Mutating a minibinder against a DUF3151 domain-containing protein

The target is a DUF3151 domain-containing protein: MADSTPSLDASNLLGVPPTLLPEDHPDTEVAAALEADGDPRDLAARFPHSSLVWAELARDALADDDVIAAYAYARTGYHRGLDALRRAGWRGQGPIPASHAPNRGFLRALALLGETSRRIGDEEEAERVRAFLREADPSLVD

The starting binder is: FSEEEDRGYLKRKLRRFVKKNAGLPLEDVYKMIYKRILPEDKPMLLEVIEEYKEELRREGRRR

Backbone model:
Amino acid sequence: MADSTPSLDASNLLGVPPTLLPEDHPDTEVAAALEADGDPRDLAARFPHSSLVWAELARDALADDDVIAAYAYARTGYHRGLDALRRAGWRGQGPIPASHAPNRGFLRALALLGETSRRIGDEEEAERVRAFLREADPSLVD
Amino acid sequence: FSEEEDRGYLKRKLRRFVKKNAGLPLEDVYKMIYKRILPEDKPMLLEVIEEYKEELRREGRRR
């Protein structure tokens, strides 16, 4: 069973335990390289399993008003993150807290997927992503 | 996501932009992008340009 001493955090008391990506998840190395002004395109080639690097490319594409490229990059980061979450024990539900730094690249990619879906007019996808974000970490949903 | 994380991303993006265009006078680099950023973010652009100028001065002292 998940915990012998559950936290008073509402997520632990009311449901499925949180999924926490490991500290050696590629996003950790990617984050450091981005802070050192690493080129996100080079980093994506070196760390294609990082969610964070694809989220950075998506944000860059959005800043250039290239919504389709942003959507593609966001979706890539989202799916890479799903693969990593499943390896870490995620079974399709439950919290994925942003307070855990290795989780943030996935959550960023997921949020960008929602935003870009809305921008391209795919409201059904945008709503599915909003619901996913709310379950993963309610603080990320306005 | 937090405003701090969003501002961190903006700063990284501006740094990459300034370095990519380092062959141009910095005033021209400033003019190329300043209308594309929000007024409240313009001080950050100036900060990035000043940091890059300092980086160049440190490189010159090493050489």
């Amino acid at each position: 069973m998940a915990d012998s001493t559950p936290s008073l955090d509402a997520s632990n008391l009311l449901g499925v335990p949180p999924t926490l990506l490991p500290e050696d998840h590629p996003d950790t190395e990617v984050a450091a390289a981005l802070e050192a002004d690493g080129d996100p395109r080079d980093l994506a080639a070196r760390f294609p399993h990082s969610s964070l690097v694809w989220a950075e490319l998506a944000r860059d594409a959005l800043a250039d008003d290239d919504v389709i490229a942003a959507y593609a990059y966001a979706r890539t980061g989202y799916h890479r993150g799903l693969d990593a979450l499943r390896r870490a024990g995620w079974r399709g539900q439950g919290p994925i807290p942003a307070s855990h730094a290795p989780n943030r690249g996935f959550l960023r990619a997921l949020a960008l997927l929602g935003e870009t879906s809305r921008r391209i007019g795919d409201e059904e996808e945008a709503e599915r992503v909003r619901a996913f974000l709310r379950e993963a970490d309610p603080s990320l949903v306005d | 996501f937090s405003e701090e994380e969003d501002r961190g991303y903006l700063k990284r993006k501006l740094r990459r932009f300034v370095k990519k265009n380092a062959g141009l006078p910095l005033e021209d680099v400033y003019k190329m992008i300043y209308k594309r950023i929000l007024p409240e973010d313009k001080p950050m652009l100036l900060e990035v340009i000043e940091e890059y100028k300092e980086e160049l001065r440190r490189e010159g002292r090493r050489r």

Nothing here is measured in a laboratory: all structures and outcomes are computed predictions.

In a word, the predicted effect of I37V is neutral. Binder residue 37 lies in a loop and makes no lasting contact with the target as either isoleucine or valine. The starting design remains the reference, the best design so far, on which each variant is built and against which it is judged.

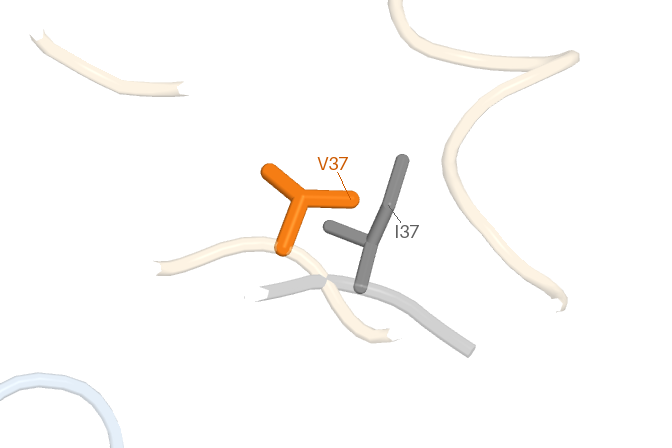
I37V, with the old side chain gray and the new one orange; target residues, blue in close-ups, are too distant to appear here. Each close-up shows one of several predicted models, with close polar atoms joined by dashes; a bond that most other predictions lack is treated as absent in the text.

F1D/D6Q/Y9Q/R15K gives a worse predicted binder. In the reference, the binder's Phe1 rests against target Leu107, Arg108 and Leu140. Along the first helix, binder Asp6 forms salt bridges with target Arg59 and Arg108, binder Tyr9 hydrogen-bonds to target Asp60, and binder Arg15 pairs with target Asp37. The variant cannot be placed reliably, so the loss of aromatic rings and an acid is only a plausible cause.

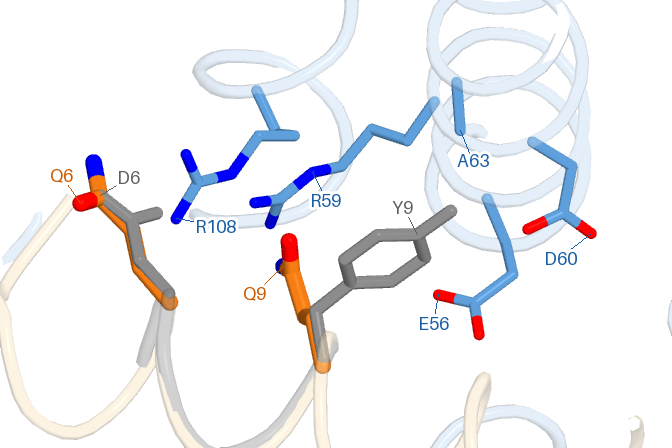
Y9Q and D6Q laid onto the earlier pose, with target Glu56, Arg59, Asp60 and Arg108.

With R62N, predicted binding stays about the same. Binder Arg62, in the terminal loop, has no stable target partner to lose, though the variant's position on the target is uncertain. The reference is unchanged.

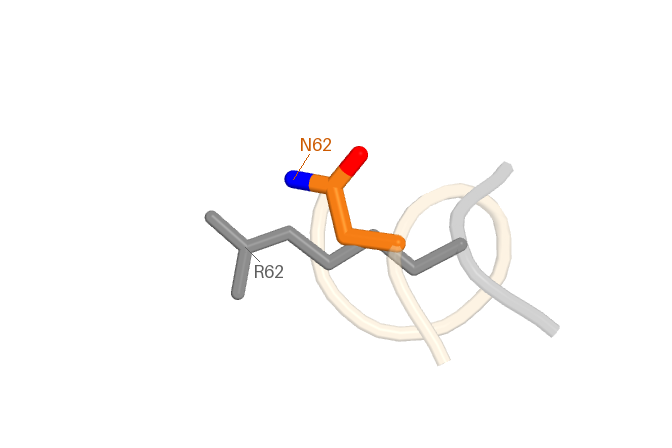
R62N laid onto the earlier pose, with no target residue close enough to draw.

The computed verdict on G8Q/V18A/G23K/R62N is far better, and this variant becomes the reference. Of the new binder residues only Gln8 reaches the target, grazing its Glu35. Elsewhere, binder Phe1 gains target Ala111, and binder Leu38 settles against target Leu62 and Ala63. Some contacts lapse, including the salt bridge from binder Lys19 to target Asp37. Replacing a flexible glycine may steady the first helix, but no single mutation can be given the credit.

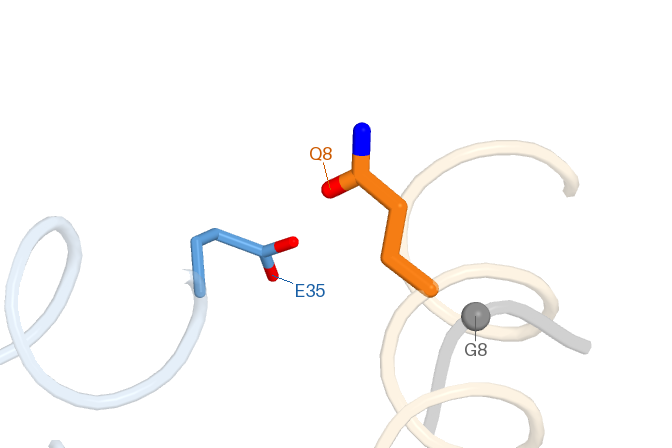
G8Q beside target Glu35.

R36M makes a far worse binder in the prediction. Arg36, on the binder's second helix, forms a salt bridge with target Asp64, whereas methionine only brushes that residue and the neighbouring Ala63. Binder Arg16 also loses its bridge to target Glu56. A long side chain without the charge appears insufficient here.

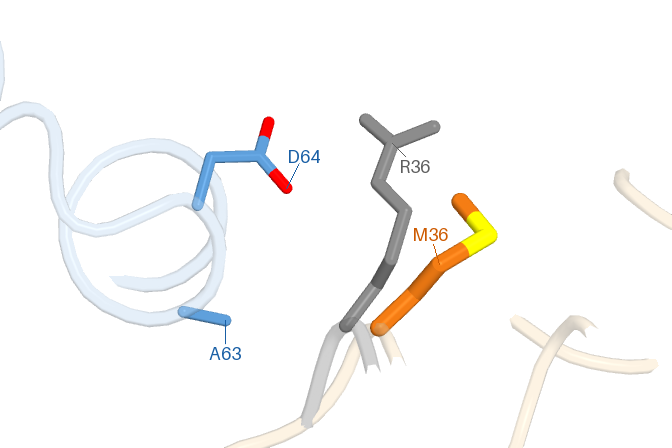
R36M with target Ala63 and Asp64.

With R12I, predicted binding drops sharply. Arg12, on the binder's first helix, lies against target Leu34 and bridges target Glu35 and Glu56. Isoleucine keeps contact with the leucine but can pair with neither acid, and the link from binder Arg16 to target Glu56 is lost again. Charge pairing seems to matter more here than nonpolar contact.

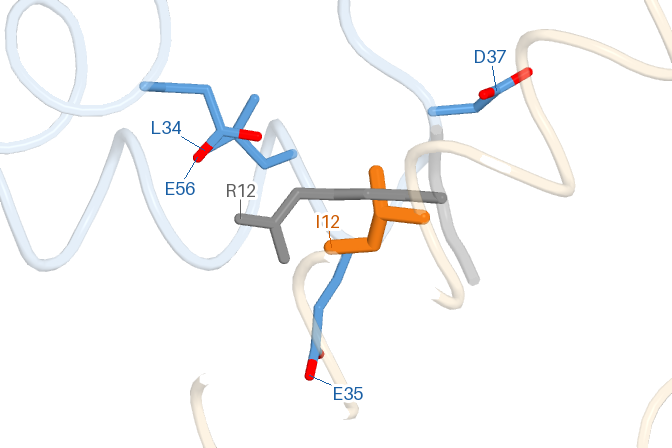
R12I with target Leu34, Glu35, Asp37 and Glu56.

In brief, Y9W is predicted to be far worse. Binder Tyr9 lies across target Glu56 and Arg59 and hydrogen-bonds to target Asp60. Tryptophan keeps a hydrogen bond but trades target Glu56 for Ala63, while binder Phe1 loses target Ala111. Other contacts are gained, so the size of the loss is not well explained; the larger ring may shift the helix.

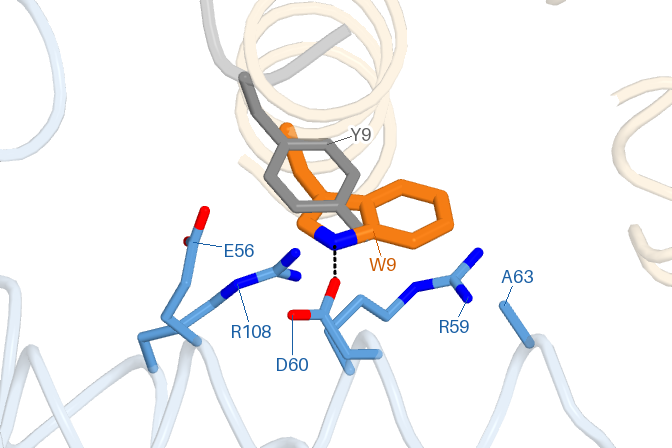
Y9W with target Glu56, Arg59, Asp60 and Ala63.

E5K yields a worse predicted binder. Glu5, early in the binder's first helix, forms a salt bridge with target Arg104, which lysine hardly contacts. The reversal probably replaces attraction with repulsion at this basic patch.

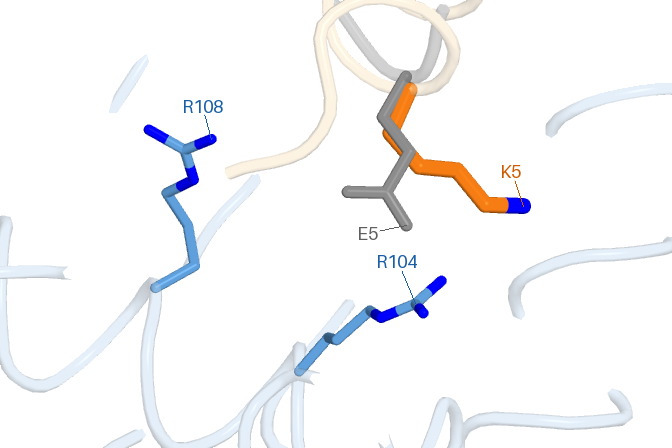
E5K with target Arg104 and Arg108.

When E5M/R12L/R36Q/L38M is made, modelled binding falls steeply. The binder gives up the charges that pair with target Arg104, Glu35, Glu56 and Asp64, and alters the leucine that meets target Leu62 and Ala63. No dependable arrangement emerges, but the result agrees with the single mutations at binder positions 5, 12 and 36.

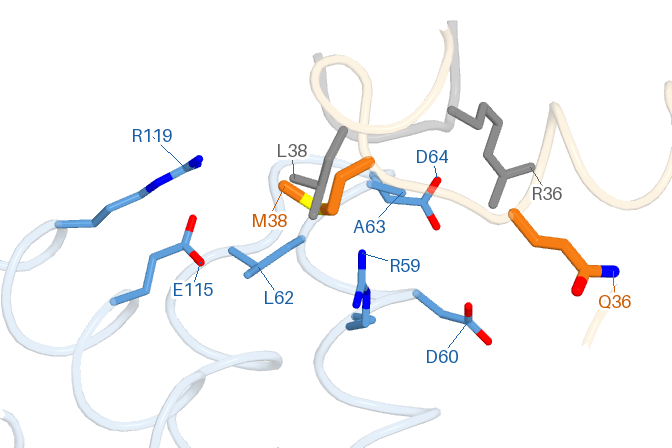
L38M and R36Q with target residues including Leu62, Ala63 and Asp64.

The prediction for F1A/Q8M/R12W/R15K is, in short, far worse. The binder loses both the Phe1 ring and the Arg12 charge. Either could matter, but the variant's placement is too uncertain to show what the new side chains do.

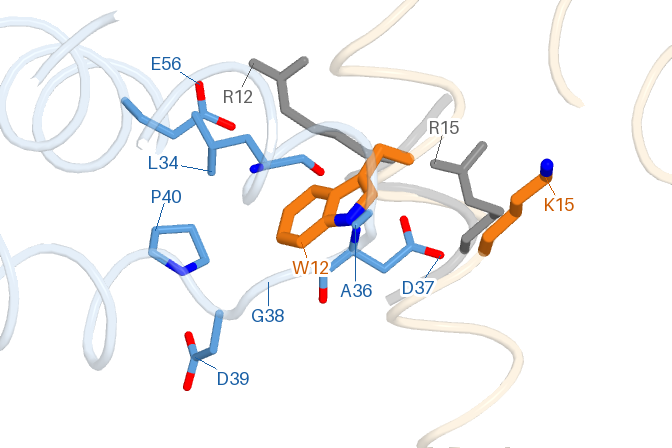
R12W and R15K laid onto the earlier pose, with target Leu34, Asp37, Pro40 and Glu56.

Q8N/R12L/R16F/K35W gives a far worse computed binder. In the reference, binder Arg16 leans on target Pro40 and joins binder Arg12 in pairing with target Glu56. Leucine and phenylalanine presumably leave this acidic surface short of countercharge, although no trustworthy structure is available to confirm it.

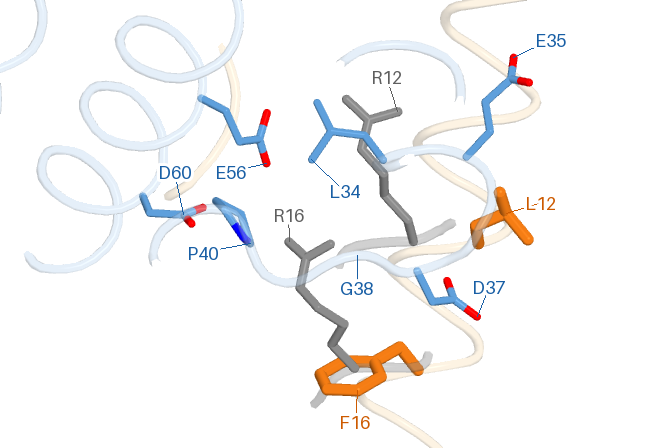
R12L and R16F with target Leu34, Glu35, Pro40 and Glu56.

With F1Y/Q8M/Y9F/D41K, expected binding goes down greatly. Binder Tyr1 retains only target Arg108 among the phenylalanine's partners, and binder Phe9 lacks the hydroxyl that bonded to target Asp60. On the third helix, binder Asp41 had paired with target Arg59, whereas lysine lies against target Ala63. Binder Asp6 also loses its bridge to target Arg108. The cost cannot be divided among these changes.

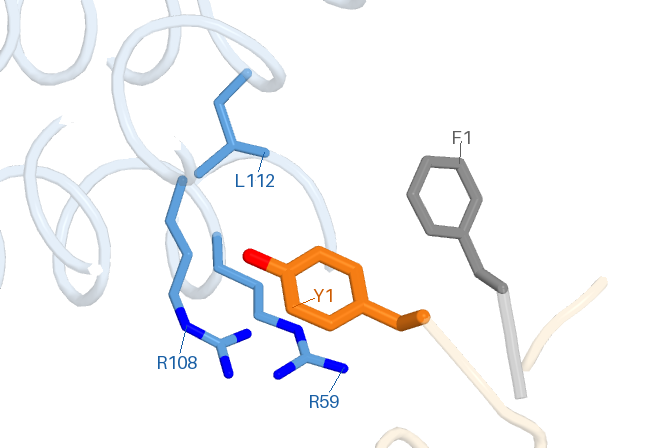
F1Y, with the old binder laid onto the new pose, beside target Arg59, Arg108 and Leu112.

Summed up, E5F/Q8R/R12Y/L38R is far worse by prediction. Aromatic rings replace the binder's salt-bridging Glu5 and Arg12, and a charge replaces its Leu38, which faced the nonpolar target Leu62 and Ala63. These look like chemical mismatches, though the variant has no well-defined position on the target.

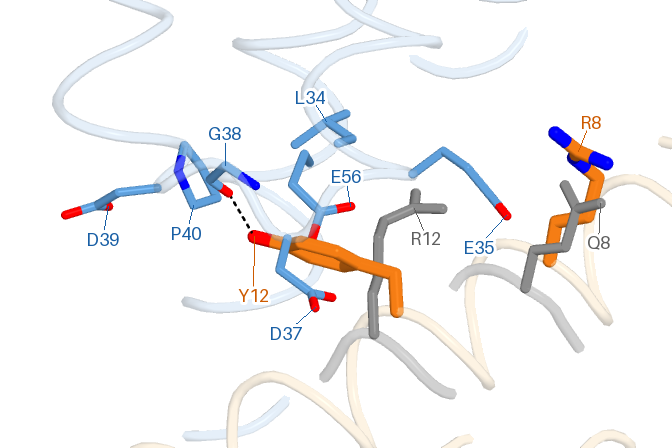
R12Y and Q8R with target Leu34, Glu35, Asp37 and Glu56.

I37V, made in the current reference, gives a better predicted binder and is carried forward. Both side chains only skim target Ala63, but the adjacent binder Arg36 now nestles against target Asp64 as well as pairing with it. The smaller loop residue may let its neighbour sit closer. The same mutation is neutral in the starting design, so its value appears to depend on the surrounding sequence.

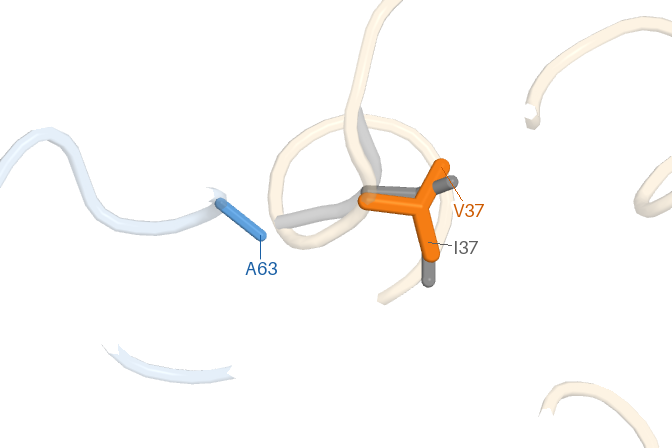
I37V beside target Ala63.

If K13M is made, predicted binding goes down. Lys13, on the binder's first helix, forms a salt bridge with target Asp60, while methionine lies against target Ala63 instead. Binder Arg16 picks up target Asp60 and binder Phe17 reaches target Asp64, but these gains apparently do not make up for the lysine and for the lost contact between binder Leu38 and target Ala63.

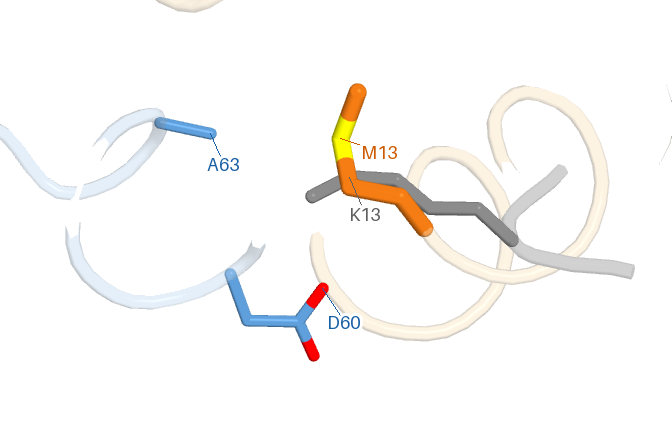
K13M with target Asp60 and Ala63.

The computed verdict on F17L/A22P/L26N/L45F is far worse. None of these binder positions holds a lasting target contact before or after, so direct contacts do not explain the result. Spread over three helices and a loop, the mutations may disturb the binder's fold. That would fit binder Phe1 losing target Ala111 and binder Leu38 losing target Leu62.

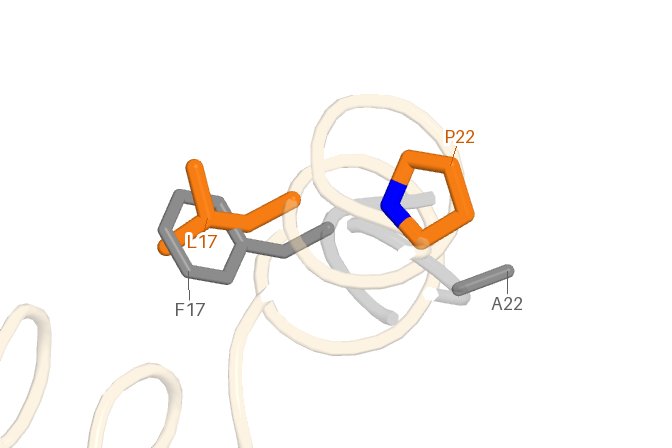
F17L and A22P, with no target residue close enough to draw.

F1V/D6S/Q8F/R36K produces a far worse predicted binder. Binder Val1 loses the largely nonpolar patch that phenylalanine covered, and binder Ser6 offers a hydrogen bond to target Arg59 in place of salt bridges to target Arg59 and Arg108. Binder Glu5 also loses its bridge to target Arg104. Binder Lys36 still pairs with target Asp64, which suggests, without isolating it, that the damage lies near the binder's N-terminus.

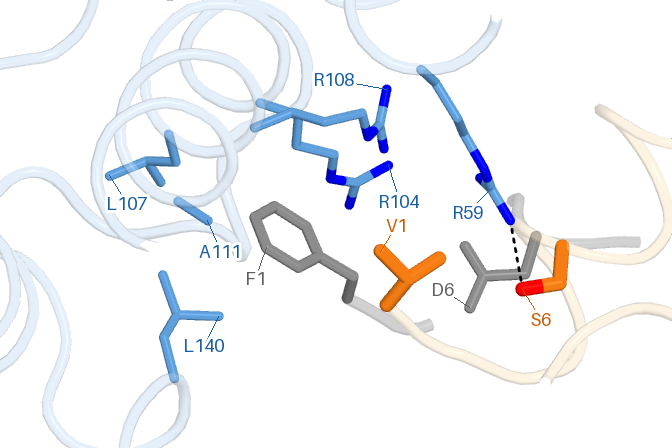
F1V and D6S with target Arg59, Leu107, Arg108, Ala111 and Leu140.

The best design overall carries G8Q/V18A/G23K/I37V/R62N. It has a confidently modelled interface and is predicted to bind far better than the starting design.

Its sequence is: FSEEEDRQYLKRKLRRFAKKNAKLPLEDVYKMIYKRVLPEDKPMLLEVIEEYKEELRREGRNR

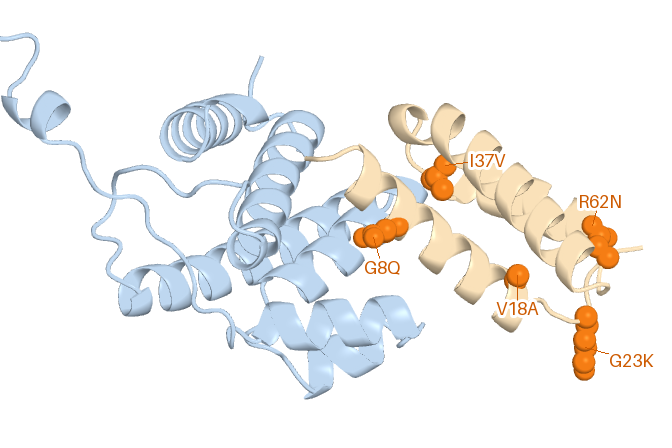
The whole final complex, with the target pale blue, the binder pale orange and the side chains that differ from the start as orange spheres.

The predictions favor a binder whose first helix complements the target's charges. Acids at binder positions 5 and 6, joined by Asp41 from the third helix, meet target Arg104, Arg108 and Arg59. The binder's basic Arg12, Lys13, Arg15 and Arg16 face target Glu35, Asp37, Glu56 and Asp60, and binder Arg36 pairs with target Asp64.

Around these salt bridges, the favored binder has phenylalanine at position 1 for target Leu107, Ala111 and Leu140, tyrosine at 9 to hydrogen-bond with target Asp60, and leucine at 38 for target Leu62 and Ala63. The evidence at binder positions 1, 6, 15, 16, 38 and 41 is less direct, since they change only alongside others.

The predictions argue against nonpolar replacements at binder positions 12, 13 and 36, charge reversal at 5, tryptophan at 9, and changing several likely fold-supporting residues at once. The predicted gains come from leaving the main contact residues intact and adjusting positions at the edge of the interface or away from it.